Designing a minibinder against a fungal class II aldolase/adducin domain

The target is a class II aldolase/adducin N-terminal domain-containing protein from leotiomyceta.

Target sequence: MSRPANAAGFQIHGVLHKLYPHVNAACHTHSKYGKAWSTFAKPLDMINQDVTMFHNEAQAVYPEFGGVVLEEEESHRLGNSLGPNGKLLILRNHGLLTVGQTVDEAAYLFTLAEKSCEIQLQVDAAAAGGLEKKIIEPDAAAYTFKMTSDPEALYHEFQPDYEAELELSNGGFLR

Starting binder sequence: MRLDVRAYLEDGKLVITIDGREAAVLDAEDQDIEITIPDPENGEVNVVTLEDGEVTVDIYPLQ

Predicted structure:
């Protein structure tokens, strides 16, 4: 059974691209673990290196659920909740929305977010049974996020000899 | 020139191509997925939908 484009998928993208011109793809899903995690209206914890991709402003929670008929206005609220640096929006009681500059990025972020939701749920279940969660400290999570989510930052921070390899390198001290 | 967005299932994966080039590959097993890919130069948005094991690509006006 095919359904017409869901207003959430169609309307959200129009609004997102207008608000954030760098967003060129969106992946919206009613995936098993994303849907399950969305019922808590909480961001993902920084429990491993992979999930740090969603550190701080990279993830957000849309805390409303109403099945609203005014789709354009809800799309603006969703866009504002995501924010200019957002990559993942957790839609309370609904699912996940990921965005990217390319369709490959949006799809990758969804796969990562879904797996992160599964792991989060398993970790929280174990914690309810008495095991202690160790959350990655904010400074470490921020650093990991910077080094894994922004290739230009990585190239600028850790390629001191890139320009030197071109023609100006005279055997300087390697870092 | 209008983006040529196509999608299909292969070996449990959703494969999306744009202008004949692989643009994304996702795990398709037991998932419902909707991916939007705007074509602003043509005032359109492509919507790839995977639902109940069926893949469709629909084109809508970009609002």

All structures and binding changes described here are computer predictions, not laboratory measurements.

1. What does Ala24→Arg/Thr56→Gln/Tyr60→Met do to the starting binder? Predicted binding is much weaker. Arg24 forms a salt bridge with target Asp104, but gives up alanine's contact with target Val103, and binder Ala23 loses its backbone hydrogen bond to Asp104. The long side chain may be disturbing this strand. Met60 still meets target Phe10, and position 56 stays off the interface.

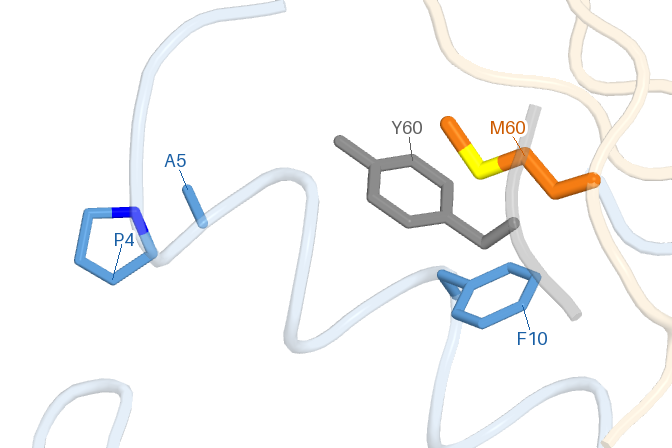
Tyr60→Met near target Pro4, Ala5 and Phe10, with the old side chain gray, the new one orange and target residues blue. Throughout, dashed lines are the polar contacts of just the one model drawn; the text counts only contacts that most of the models share.

2. How does Ile16→Glu/Leu26→Val/Glu54→Lys fare? Predicted binding is reduced, so the starting design remains the current lead. Val26 keeps leucine's partners, target Ala107 and Phe110, and position 54 is out of contact. Glu16 sits closer against target Val103 than isoleucine does, and a charge beside that nonpolar side chain may be costly.

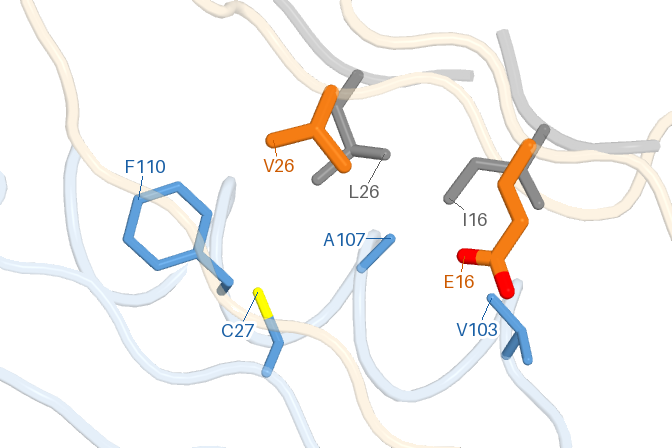
Leu26→Val and Ile16→Glu with target Cys27, Val103, Ala107 and Phe110.

3. What happens with Ala23→Tyr/Ile37→Tyr? The calculation strongly disfavors the pair, and cannot place the binder reliably. In the current lead, Ala23 makes a backbone hydrogen bond to target Asp104 and Ile37 rests against target Val103. Bulky rings may crowd this patch, though there are no dependable new contacts to show it.

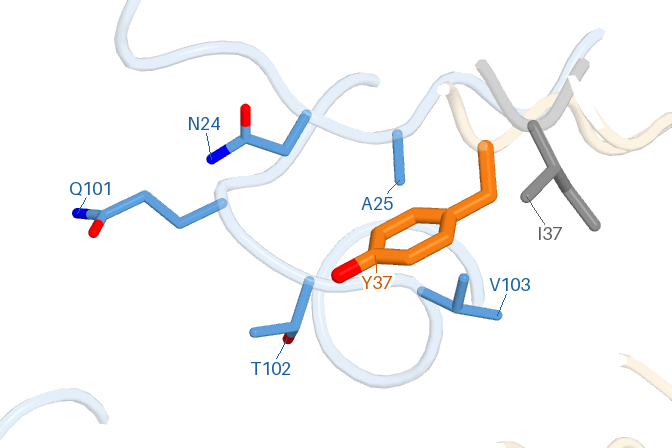
Ile37→Tyr near target Asn24, Ala25 and Val103.

4. And Ala24→Ile/Glu54→Leu? This is a poorer predicted binder. Like arginine, Ile24 leaves target Val103 for Ala107, and binder Ala23 again loses its bond to target Asp104. Binder Gln31 and Gln63 also slip off target Phe110 and Phe10, respectively. With Leu54 making no contact, the extra bulk at 24 is the likelier cause.

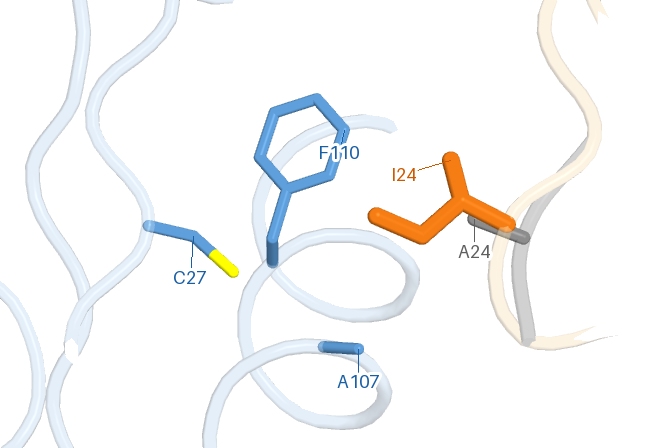
Ala24→Ile near target Cys27, Ala107 and Phe110, with the old binder laid onto the new pose.

5. What comes of Pro38→Leu/Glu51→Gln? Predicted binding is greatly improved, and this becomes the current lead. Position 38 lies in the binder strand that pairs with a target strand. Proline has no backbone NH to donate, whereas Leu38 adds a backbone hydrogen bond with target Asn24, and its side chain contact moves from target His13 to His17. The longer pairing probably explains the gain, since position 51 is away from the target.

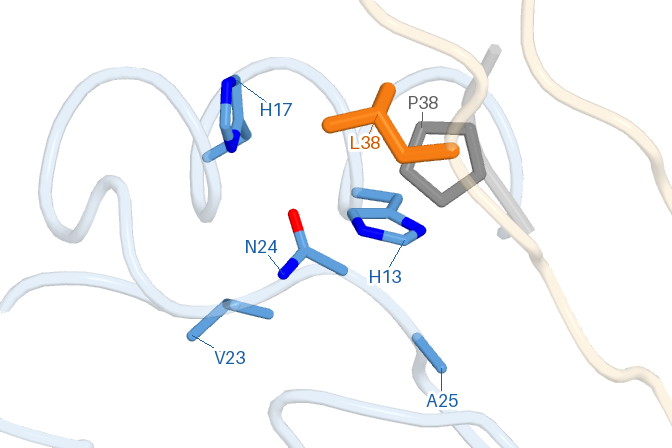
Pro38→Leu with target His13, His17 and Asn24.

6. How does Ile16→Leu/Leu26→Tyr/Glu34→Ser compare? It is predicted to weaken binding sharply. Ser34 keeps the backbone pairing with target His28 but lacks glutamate's hydrogen bond to the target Gly9 backbone. Tyr26 reaches target Cys27 as well as Ala107, and Leu16 leans on target Val103. The binder shifts and its Ala24 leaves Val103, perhaps to make room for the ring.

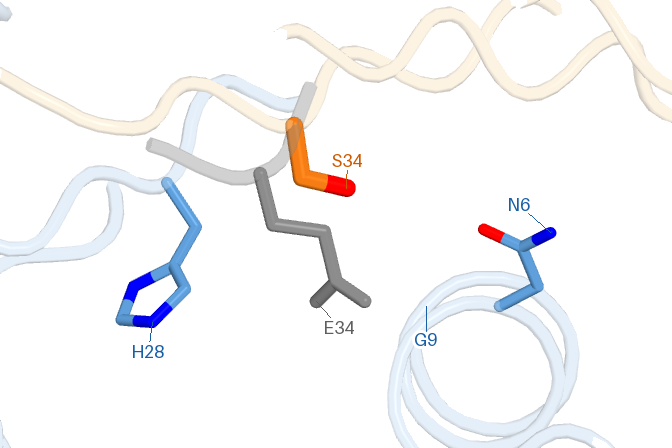
Glu34→Ser with target Asn6, Gly9 and His28.

7. What about Ala23→Tyr/Glu34→Gln? Predicted binding is weaker. Tyr23 lies against target Val103, but the backbone bond to target Asp104 is gone. Gln34 stays paired with target His28 while its other hydrogen bond moves from the backbone of target Gly9 to that of Ala5. Either swap could be responsible.

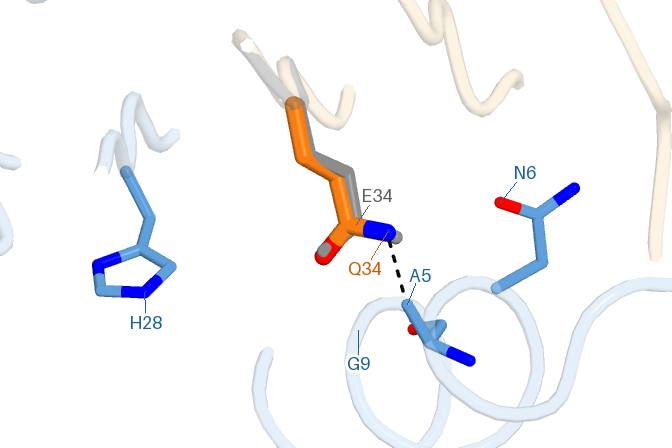
Glu34→Gln with target Ala5, Asn6, Gly9 and His28.

8. What is the effect of Asp32→Glu/Pro40→Glu/Tyr60→Glu? Predicted binding is stronger, and all three swaps enter the current lead. Where Asp32 only grazes the target, Glu32 hydrogen-bonds to target His30 through both backbone and side chain, extending the strand pairing at its other end. In a loop, Glu40 gains a hydrogen bond to target His17, and Glu60 keeps the contact with target Phe10. Carboxylates suit histidine, which can donate hydrogen bonds.

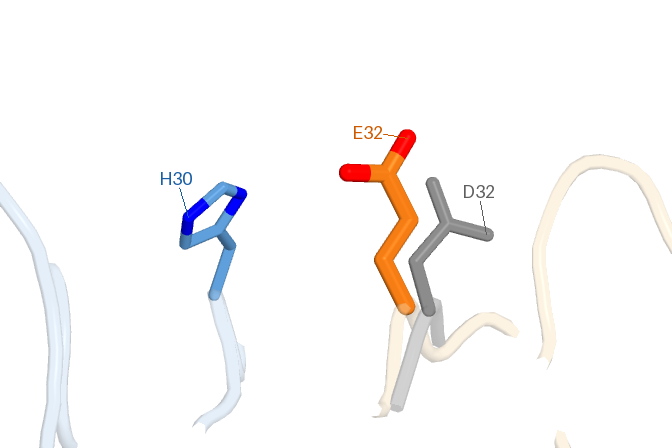
Asp32→Glu beside target His30.

9. Where does Ala23→Val/Ile33→Thr/Glu40→Asp lead? The calculation disfavors it. Thr33 replaces isoleucine's packing against target Thr29 with a hydrogen bond, the shorter Asp40 hardly reaches target His17, and Val23 settles against target Val103. The polar bond at 33 may not repay the lost nonpolar surface, though this trial cannot separate the swaps.

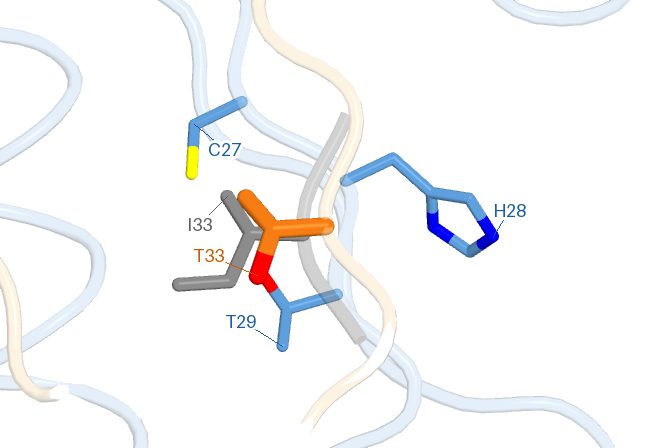
Ile33→Thr with target Cys27, His28 and Thr29.

10. What does Gln31→Ile do alone? It is predicted to strengthen binding and joins the current lead. This loop position already touches target Phe110, and isoleucine adds target Ser31. Nearby, binder Leu26 regains contact with Phe110 and binder Glu32 nestles against target His30. A branched hydrocarbon probably suits the aromatic ring better than a polar amide does.

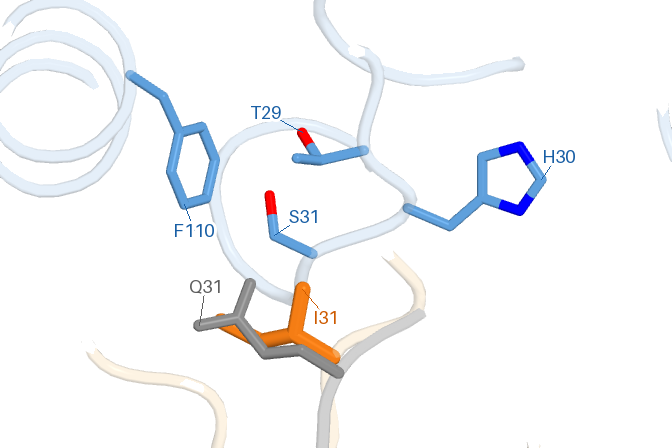
Gln31→Ile with target Thr29, His30, Ser31 and Phe110.

11. How does Ile16→His/Thr36→Asn turn out? Predicted binding is greatly reduced. Asn36 keeps the backbone pairing with target Ala26, but loses threonine's hydrogen bond to target His13 and its contact with target Gly9. His16 loses a faint contact with target Val103. The binder shifts, and its Glu32 drops a hydrogen bond to target His30. Threonine's hydroxyl and its preference for strands may both matter.

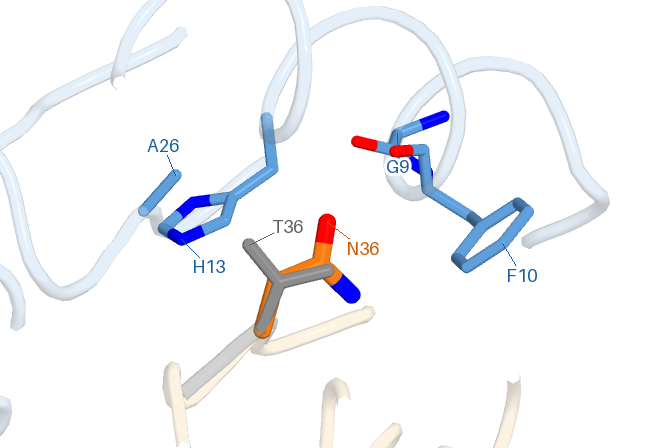
Thr36→Asn with target Gly9, Phe10, His13 and Ala26.

12. And Thr36→Leu/Glu40→His? The result is a poorer predicted binder. His40 makes new hydrogen bonds to target Asn24 and to the backbone of target Pro21 and Val23. Leu36, however, cannot hydrogen-bond to target His13 and leaves Gly9, while binder Val45 moves from target Phe10 to His13. As in the previous trial, losing threonine is a plausible cause.

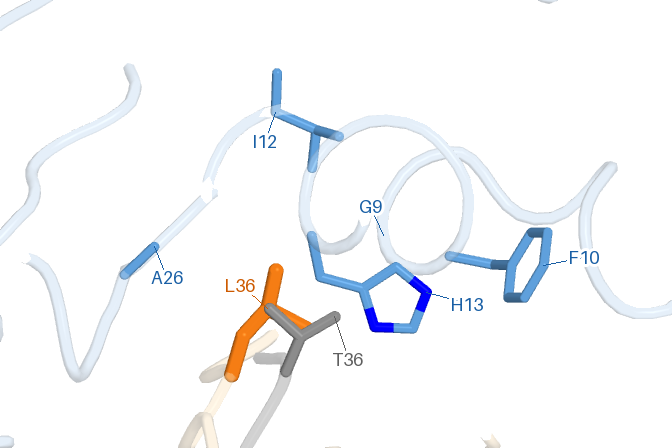
Thr36→Leu with target Gly9, Phe10, His13 and Ala26.

13. What if Glu60→Tyr restores the original residue? Predicted binding is unchanged, and the current lead keeps Glu60. Both side chains lie against target Phe10, so an aromatic partner seems unnecessary here. This suggests that the gain in trial 8 comes from position 32 or 40.

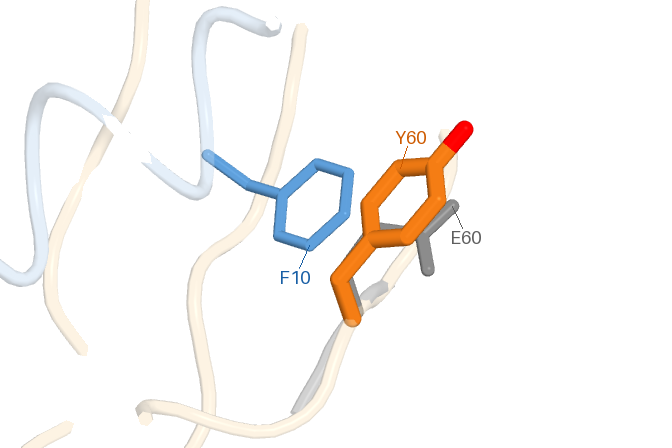
Glu60→Tyr beside target Phe10.

14. What follows from Ala23→Thr/Glu40→Ala? Predicted binding stays about level, and neither swap is kept. Thr23 touches target Val103 more fully than alanine does, while Ala40 gives up the hydrogen bond to target His17. Unless the effects cancel, that bond is worth little, which points to Glu32 in trial 8.

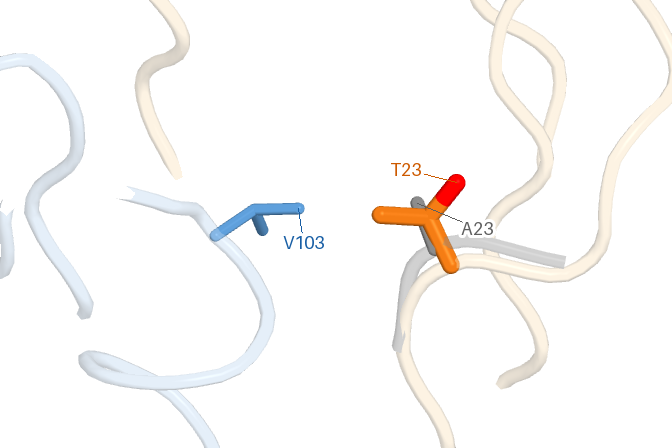
Ala23→Thr beside target Val103.

15. How does Leu26→Thr/Glu60→Asp do? Predicted binding is essentially unchanged, so the current lead stands. Thr26 trades leucine's packing against target Ala107 and Phe110 for a hydrogen bond to target Thr111, which may compensate. Asp60 leaves target Phe10 and only brushes target Arg3.

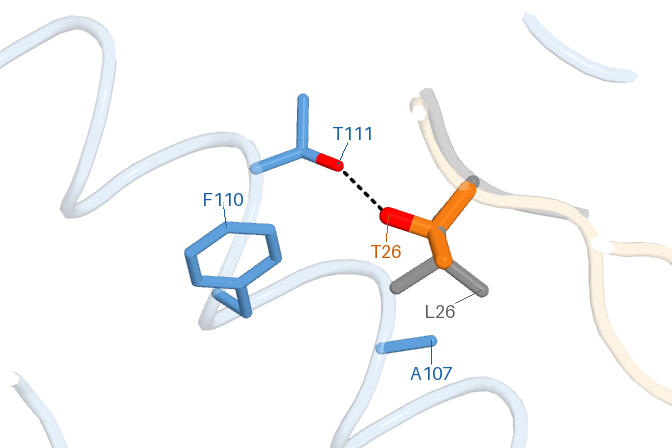
Leu26→Thr with target Ala107, Phe110 and Thr111, with the old binder laid onto the new pose.

16. What about Asp30→Gly/Asn42→Thr/Val45→Leu? The calculation shows no real preference, and the swaps are dropped. Leu45 reaches target His13 as well as Phe10. In the loops, Gly30 just skims target His30 and Thr42 makes no lasting contact. Binder Glu40 loses its bond to target His17, again with no evident net cost.

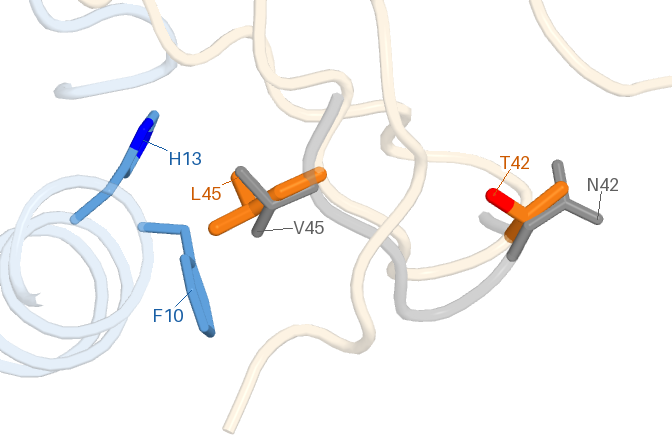
Val45→Leu and Asn42→Thr with target Phe10 and His13.

17. What does Ala24→Glu/Glu34→Leu/Leu38→Ser bring? Predicted binding is reduced. Glu24 leaves target Val103 and puts a negative charge beside target Asp104, a likely repulsion. Leu34 and Ser38 keep their backbone bonds to target His28 and Asn24. Leu34 adds contact with target Gly9, and Ser38 trades contact with target His17 for a hydrogen bond to His13. Elsewhere, binder Leu26 comes away from target Phe110.

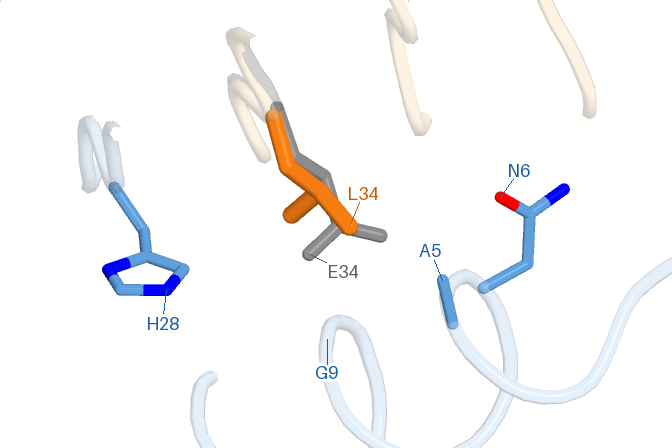
Glu34→Leu with target Ala5, Asn6, Gly9 and His28.

The best design is the one from trial 10, a far better predicted binder than the start, with a confidently modelled interface. It carries Gln31→Ile/Asp32→Glu/Pro38→Leu/Pro40→Glu/Glu51→Gln/Tyr60→Glu.

Final binder sequence: MRLDVRAYLEDGKLVITIDGREAAVLDAEDIEIEITILDEENGEVNVVTLQDGEVTVDIEPLQ

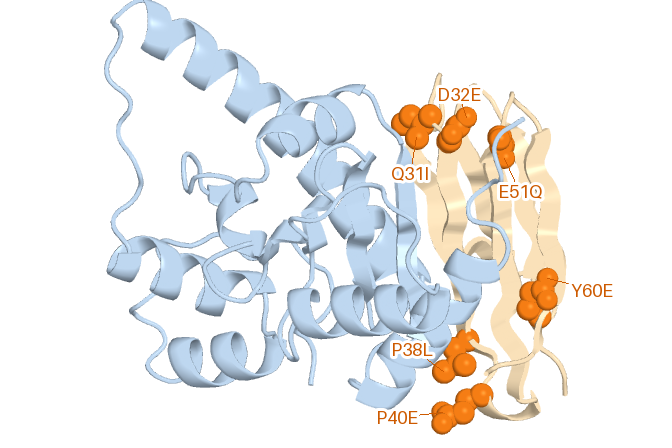
The whole final complex, with the target pale blue, the binder pale orange and side chains that differ from the start as orange spheres.

The predictions favor a binder strand that pairs along the target's own, with binder Glu32, Glu34, Thr36 and Leu38 making backbone hydrogen bonds to target His30, His28, Ala26 and Asn24, respectively. Position 38 appears to need a backbone NH, which argues against proline. Glutamate at 32 and threonine at 36 add side chain bonds to target His30 and His13. Every trial replacing Glu34 or Thr36 weakens predicted binding, though always alongside other swaps.

Between those positions, the favored design sets nonpolar Ile33, Ile35 and Ile37 against target Thr29, Cys27 and Val103. Isoleucine at binder position 31, against target Phe110, is the only gain traced to a single swap. Binder Leu26 covers target Ala107 and Phe110, although threonine there seems tolerable. Binder position 60 accepts different side chains, as 40 and 45 appear to.

The calculations suggest keeping binder position 24 small beside target Val103, and avoiding a negative charge there near Asp104. Tyrosine at binder position 23, 26 or 37 appears only in disfavored designs, so bulky rings along that edge are best avoided too.